The target is subunit R of a type I restriction-modification system from Gracilibacillus boraciitolerans, and the sequence used here may represent a single domain of that protein. Its binding site is a mostly helical surface, rich in aromatic and other nonpolar side chains and bordered by charged residues.

Target sequence: MAALGKFRLFAETMTKYILAFEEVDEPYGMSQVDRLRLLYQEQVLSRSINELFQMIRMSGNKATHEALYGTVEEAKIIHRTAYQLATWYMEVYGDWNFEVPPPIKTQKILN

The starting design is a minibinder of 64 residues: DDLTPEERKEDMQQIIDMFKEALKNKEKELAEKKKKGKKISRKLLLKIEGYKFIIKIAKEIRNA

All structures and binding outcomes described here come from computation rather than experiment. In the starting model, the binder's first helix lies across target residues His79, Tyr83, Ala86 and Met90, while its second follows the target helix running from Lys6 to Phe21. Each variant is made from, and compared with, the best design up to that point, called the current lead.

The first variant, Asp11Phe, replaces an aspartate in the binder's first helix that only grazes target Tyr83. The substitution is predicted to be advantageous, and it is carried forward in the current lead. The new ring rests against target Tyr83 and Ile104, probably burying nonpolar surface that a short, charged side chain leaves uncovered.

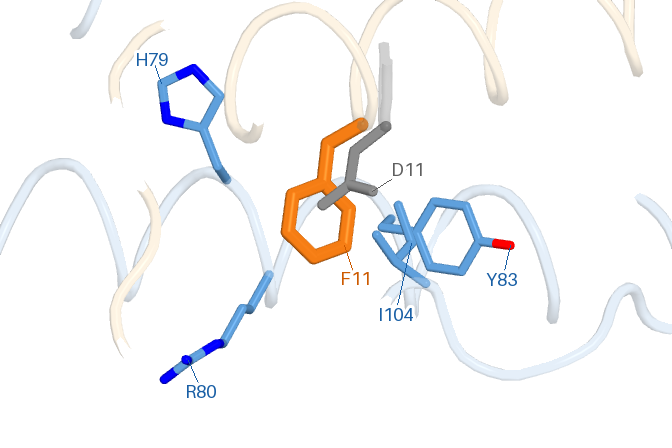
Asp11Phe beside target His79, Arg80, Tyr83 and Ile104, with the old side chain in gray, the new one in orange and target residues in blue. These views use one predicted model apiece and draw its polar contacts as dashes; the text counts only contacts that most of the models share.

Glu21Lys reverses the charge of a first-helix residue that has no persistent contact with the target. The change is predicted to be tolerated, and the current lead stays as it is. Lysine finds no steady partner either, which suggests that charge matters little here.

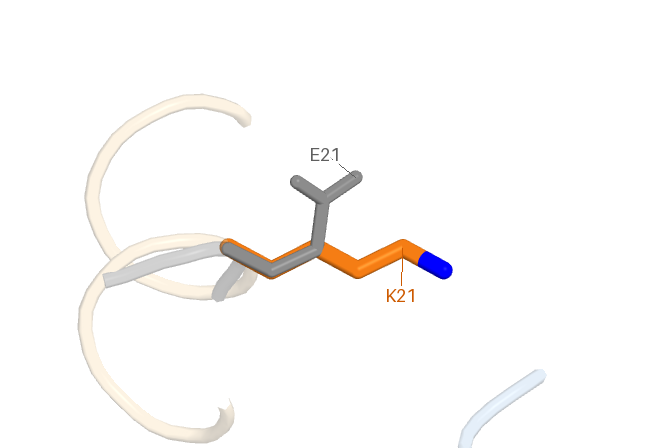
Glu21Lys, with no target residue near enough to be drawn.

In the binder's second helix, Tyr51Ile removes a tyrosine that hydrogen bonds to the backbone of target Tyr93. This variant is expected to be a much weaker binder. Isoleucine makes no lasting contact, and the salt bridge between binder Arg42 and target Glu23 also disappears. A nonpolar side chain branched close to the backbone may fit this position poorly.

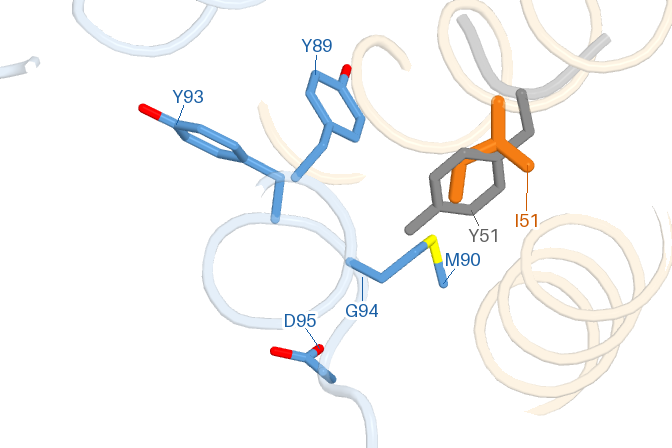
Tyr51Ile near target Tyr89, Met90 and Tyr93.

Binder Gln14, in the first helix, hydrogen bonds to target Tyr83 and Gln107 and touches Ile104. With Gln14Arg, predicted binding is essentially unchanged, and the substitution is not kept. Arginine lies along target Tyr83 and Ile104 and hydrogen bonds to the backbone of Pro102, apparently trading one set of interactions for another of similar value.

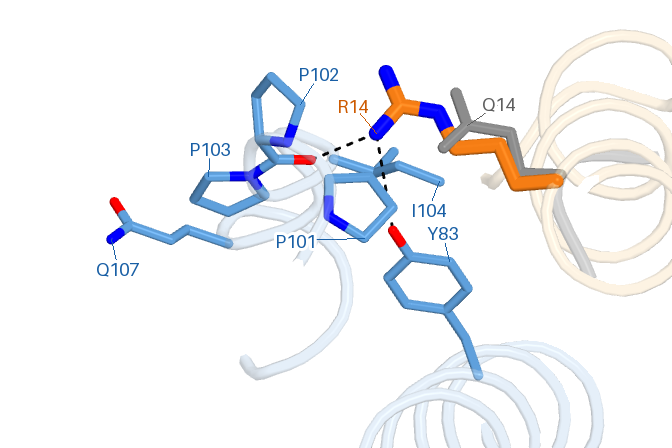
Gln14Arg with target Tyr83, Pro102, Ile104 and Gln107.

Met18Trp enlarges a first-helix residue that sits against target Ala86, Met90 and Phe98. The substitution is predicted to be damaging. Tryptophan reaches target Tyr83, Ala86, Thr87 and Phe98 but leaves Met90, while binder Phe11 and Gln14 both lose target Ile104. The bulky ring seems to make its own contacts at the expense of its neighbours.

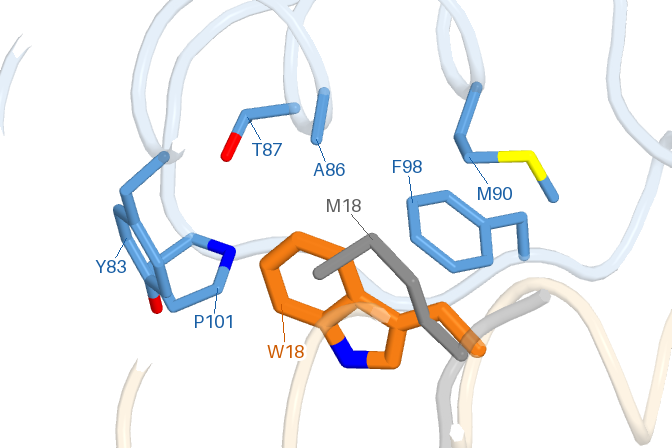
Met18Trp among target Tyr83, Ala86, Thr87, Met90 and Phe98.

The adjacent binder residue, Phe19, nestles against target Ala86, Tyr89 and Met90. Phe19Lys is predicted to be severely damaging. The binder can no longer be placed reliably on the target, so no new contacts can be described. A likely cause is the cost of bringing a charge into a nonpolar patch while removing the ring that covers it.

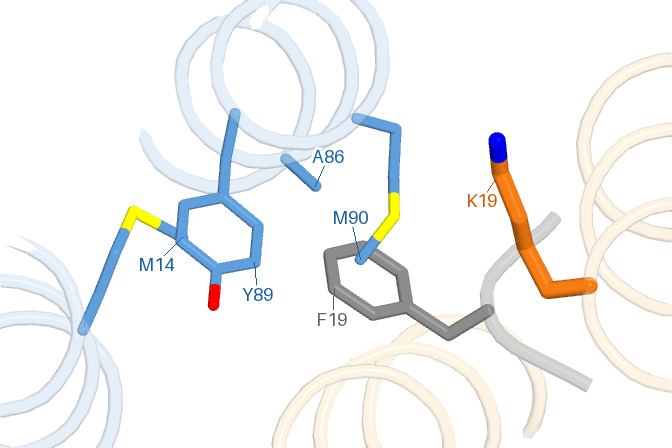
Phe19Lys with target Met14, Ala86, Tyr89 and Met90.

Phe19Leu exchanges the same ring, with its contacts to target Ala86, Tyr89 and Met90, for a smaller hydrophobic group. A much weaker binder is again expected. Of those partners leucine retains only Met90, and binder Ile15 loses target Phe10. Together, the two variants suggest that hydrophobicity alone is insufficient and that the size and flat shape of phenylalanine matter.

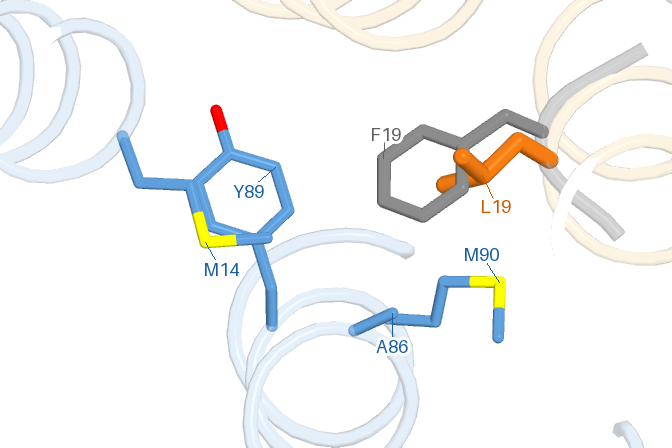
Phe19Leu facing target Met14, Ala86, Tyr89 and Met90.

Tyr51Asn puts a small polar residue in place of the binder tyrosine that bonds to the backbone of target Tyr93. It is predicted to be tolerated, although the current lead keeps tyrosine. Asparagine only brushes target Tyr89 and Met90 and does not reproduce the hydrogen bond. Loss of that bond is therefore unlikely to explain the isoleucine result by itself, and the same holds for the salt bridge of binder Arg42, which is lost here too. Shape or polarity may separate the two variants, but the contacts do not settle the matter.

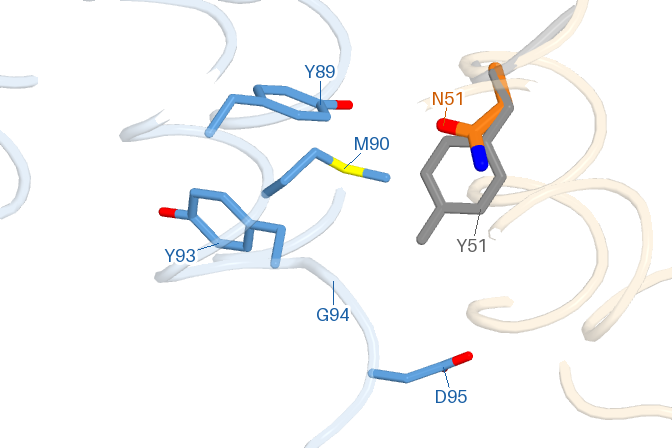
Tyr51Asn near target Tyr89, Met90 and Tyr93.

Leu46Phe alters a second-helix leucine that spans target Tyr17, Ala20 and Phe21. The prediction is that this substitution is highly damaging. Despite its greater size, phenylalanine touches only Ala20 on the target, perhaps because its rigid ring cannot settle between the two aromatic residues as leucine does.

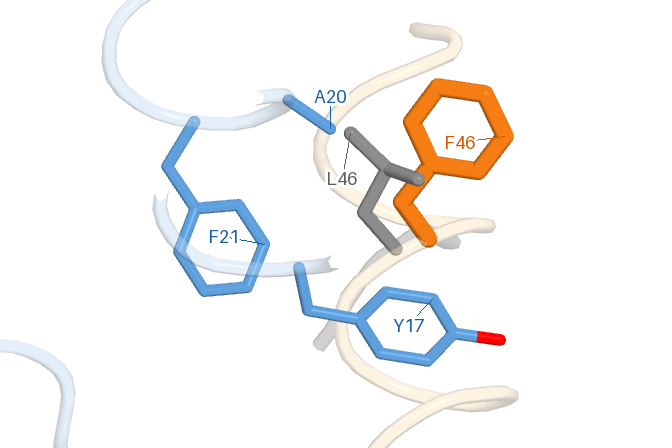
Leu46Phe beside target Tyr17, Ala20 and Phe21.

In the binder's first helix, Ile15 is surrounded by target Phe10, Ala82, Tyr83 and Ala86. The Ile15Lys variant is expected to be a far weaker binder. It adopts a different pose, in which lysine touches target Met90 and forms a salt bridge with Glu91. That pairing is probably a symptom of displacement, since the original nonpolar pocket offers little to compensate a buried charge.

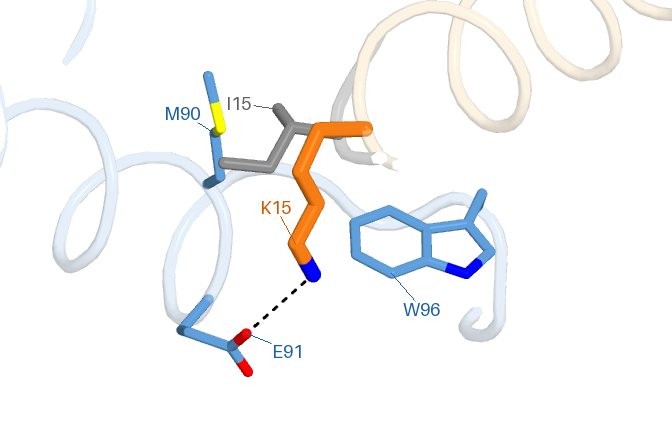
Ile15Lys with target Met90, Glu91 and Trp96, the old binder superimposed on the new pose.

Met18Leu introduces a branched residue of similar size where the binder's methionine meets target Ala86, Met90 and Phe98. This is predicted to be strongly damaging. Leucine keeps only the Met90 contact. Since tryptophan is also unfavourable, the position appears to need the reach and flexibility of a slender, unbranched chain.

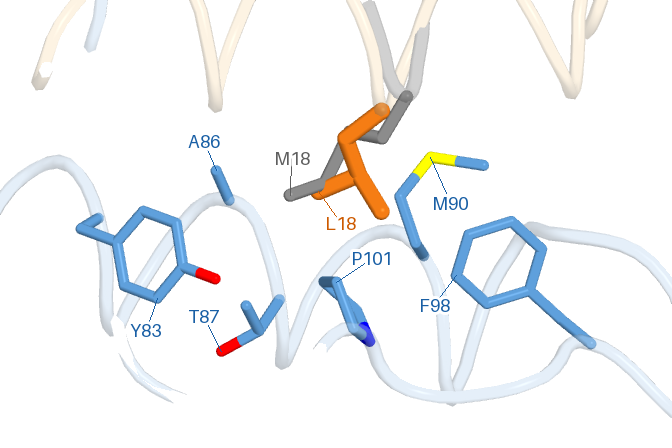
Met18Leu among target Tyr83, Ala86, Met90 and Phe98.

Met12Tyr replaces a first-helix methionine lying against target Phe7 and His79. A weaker binder is expected. Tyrosine preserves both contacts, adds target Ala82 and hydrogen bonds to His79, but binder Met18 loses target Ala86 and binder Ile57 loses target Lys6. Accommodating the ring may disturb the wider interface enough to outweigh the local gains.

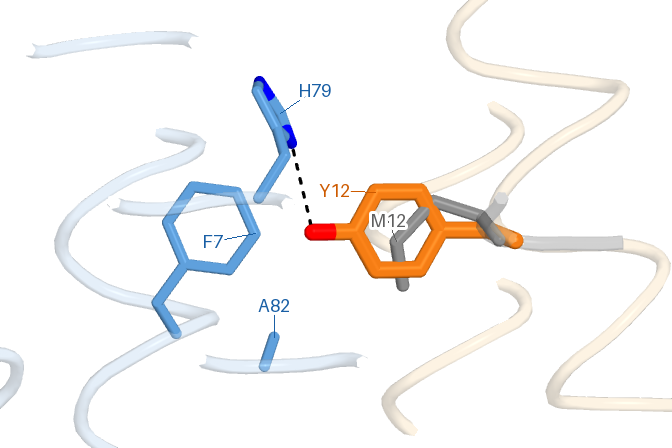
Met12Tyr with target Phe7, His79 and Ala82.

Ile15Ala shortens the binder side chain held among target Phe10, Ala82, Tyr83 and Ala86. The substitution is predicted to be damaging. Alanine scarcely reaches target Tyr83 and Ala86, and binder Met12 loses target Phe7. Leaving this pocket underfilled appears costly, though less so than introducing the charge of lysine.

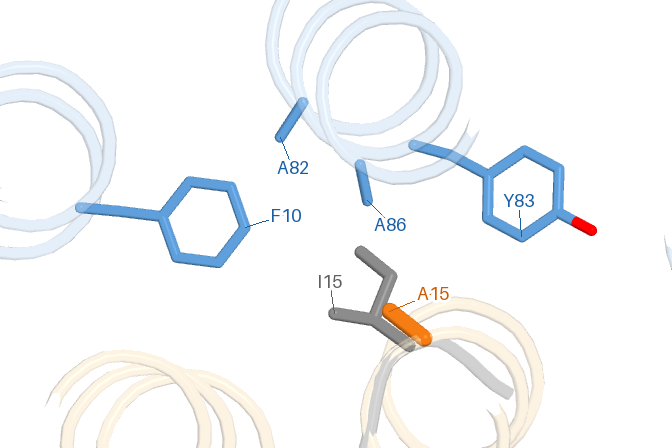
Ile15Ala facing target Phe10, Ala82, Tyr83 and Ala86.

Further along the first helix, Ala22Glu adds length and negative charge to a residue touching target Met90. This variant is expected to be a weaker binder. Glutamate contacts target Met90, Gly94 and Asp95 and hydrogen bonds to the Asp95 backbone. It also brings its charge close to that of Asp95, and the repulsion plausibly exceeds the benefit of the added contacts.

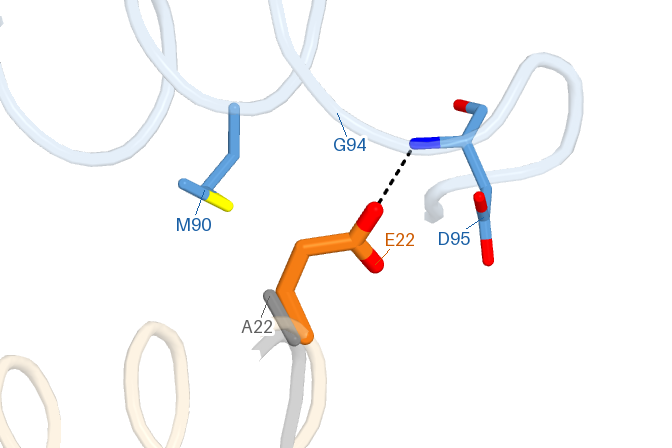
Ala22Glu beside target Met90, Gly94 and Asp95.

Binder Glu60, near the end of the second helix, lies against target Lys6 and forms a salt bridge with it. Reversing its charge through Glu60Lys is predicted to be very damaging. The new lysine still touches Lys6, but the salt bridge is gone. Replacing attraction with like charges probably explains why this reversal matters when that at binder position 21 does not.

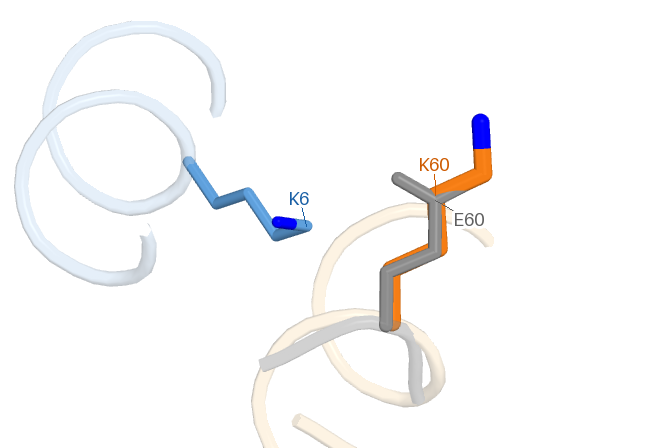
Glu60Lys next to target Lys6.

Lys47Leu changes a second-helix lysine that leans on target Phe21. The variant is expected to be a stronger binder, and Asp11Phe+Lys47Leu becomes the current lead. Leucine contacts both Phe21 and Tyr93 of the target, and binder Lys43 gains a contact with Phe21 as binder Leu46 loses one. A nonpolar side chain bridging the two rings probably suits this surface better than a charged one.

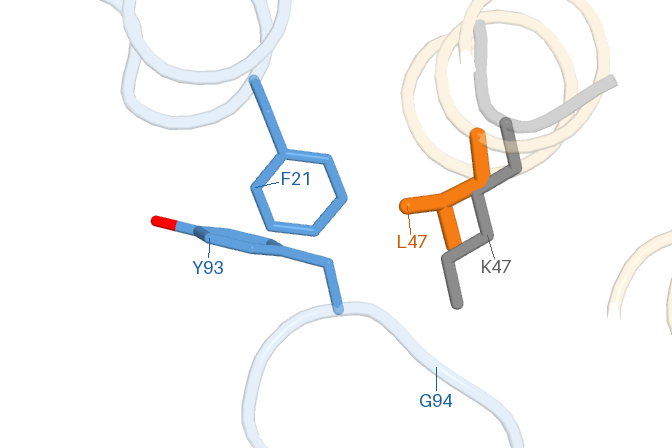
Lys47Leu with target Phe21, Tyr93 and Gly94.

Ile57Pro places a proline in the second helix, where isoleucine touches target Leu9, Phe10 and Thr13. It is predicted to be tolerated, but is not adopted. Proline retains target Leu9 and Phe10, while binder Ala58 gains target Phe10 and binder Phe19 gains target Met14. These additions may offset the lost contact, although proline generally destabilises helices.

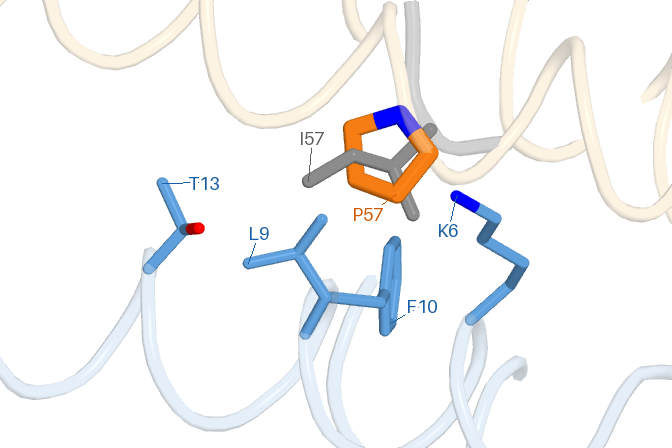
Ile57Pro near target Lys6, Leu9, Phe10 and Thr13.

Lys26Gln neutralises a first-helix lysine that pairs with target Asp95 in the starting model but has no steady contact in the current lead. A much weaker binder is expected. Glutamine rests against Asp95, and the contacts do not explain so large an effect. One possibility is the loss of longer-range attraction to that acidic residue.

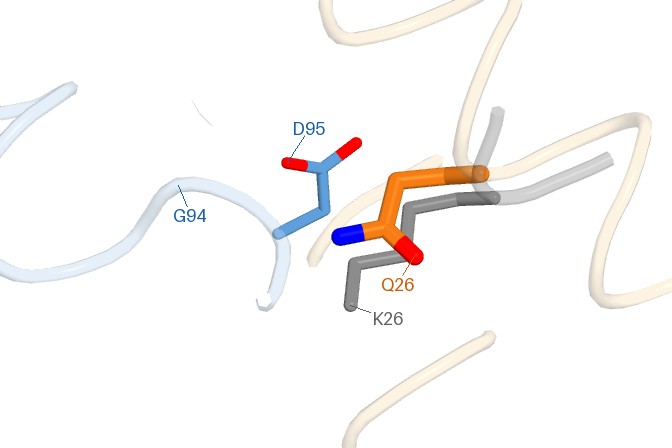
Lys26Gln beside target Gly94 and Asp95.

At the binder's amino terminus, Asp1Lys replaces a loop residue joined to target Lys76 by a backbone hydrogen bond. The substitution is predicted to be neutral, leaving the current lead unchanged. Lysine makes only a glancing contact with Lys76, and binder Phe11 loses target Ile104. The terminal hydrogen bond thus seems to contribute little.

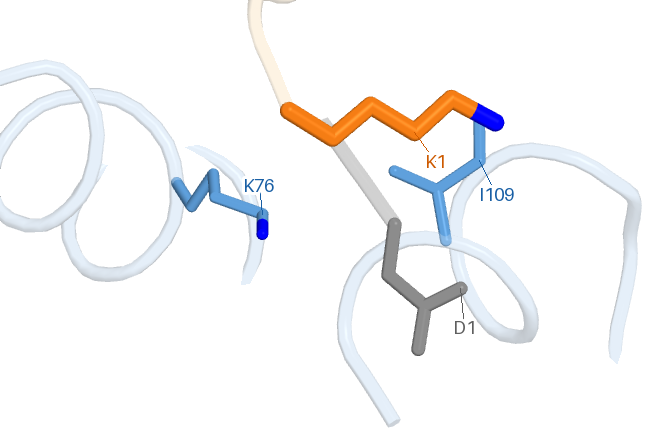
Asp1Lys with target Lys76 and Ile109, the old binder superimposed on the new pose.

The best design overall is Asp11Phe+Lys47Leu. It is expected to be a much stronger binder than the starting design, and its interface is modelled with confidence.

Final sequence: DDLTPEERKEFMQQIIDMFKEALKNKEKELAEKKKKGKKISRKLLLLIEGYKFIIKIAKEIRNA

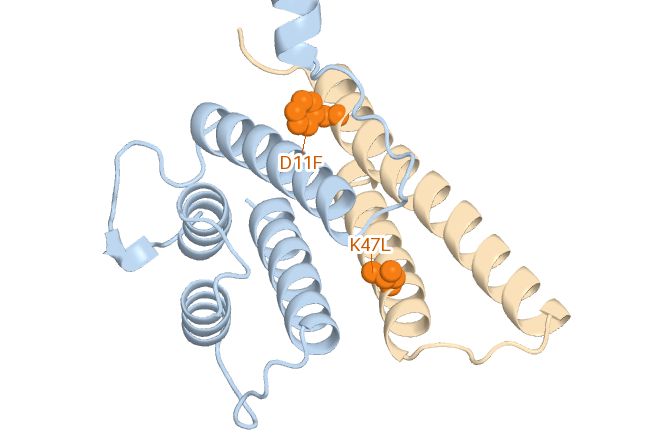
The whole final complex, with the target in pale blue, the binder in pale orange and the substituted side chains Phe11 and Leu47 as orange spheres.

For this target, the predictions favour closely fitted hydrophobic side chains on both binder helices. On the first, isoleucine at position 15 fills the pocket by target Phe10 and Ala86, phenylalanine at 19 covers target Tyr89 and Met90, and flexible methionines suit positions 12 and 18. Phenylalanine at 11 extends this surface to target Tyr83 and Ile104. On the second helix, leucines at 46 and 47 together engage target Tyr17, Phe21 and Tyr93. Around this core, the favoured binder has glutamate at 60 opposite target Lys6, a small alanine at 22 and, for less clear reasons, lysine at 26 and either tyrosine or asparagine at 51. Binder positions 1, 14, 21 and 57 each accept the one alternative tried, without predicted gain.

The predictions disfavour putting charges in the nonpolar core, placing like charges beside target Lys6 or Asp95, shrinking binder residues 15 or 19, and fitting aromatic rings at 12, 18 or 46. Leucine at 18 and isoleucine at 51 are also disfavoured, which suggests that a hydrophobic side chain helps only where its shape matches the target surface.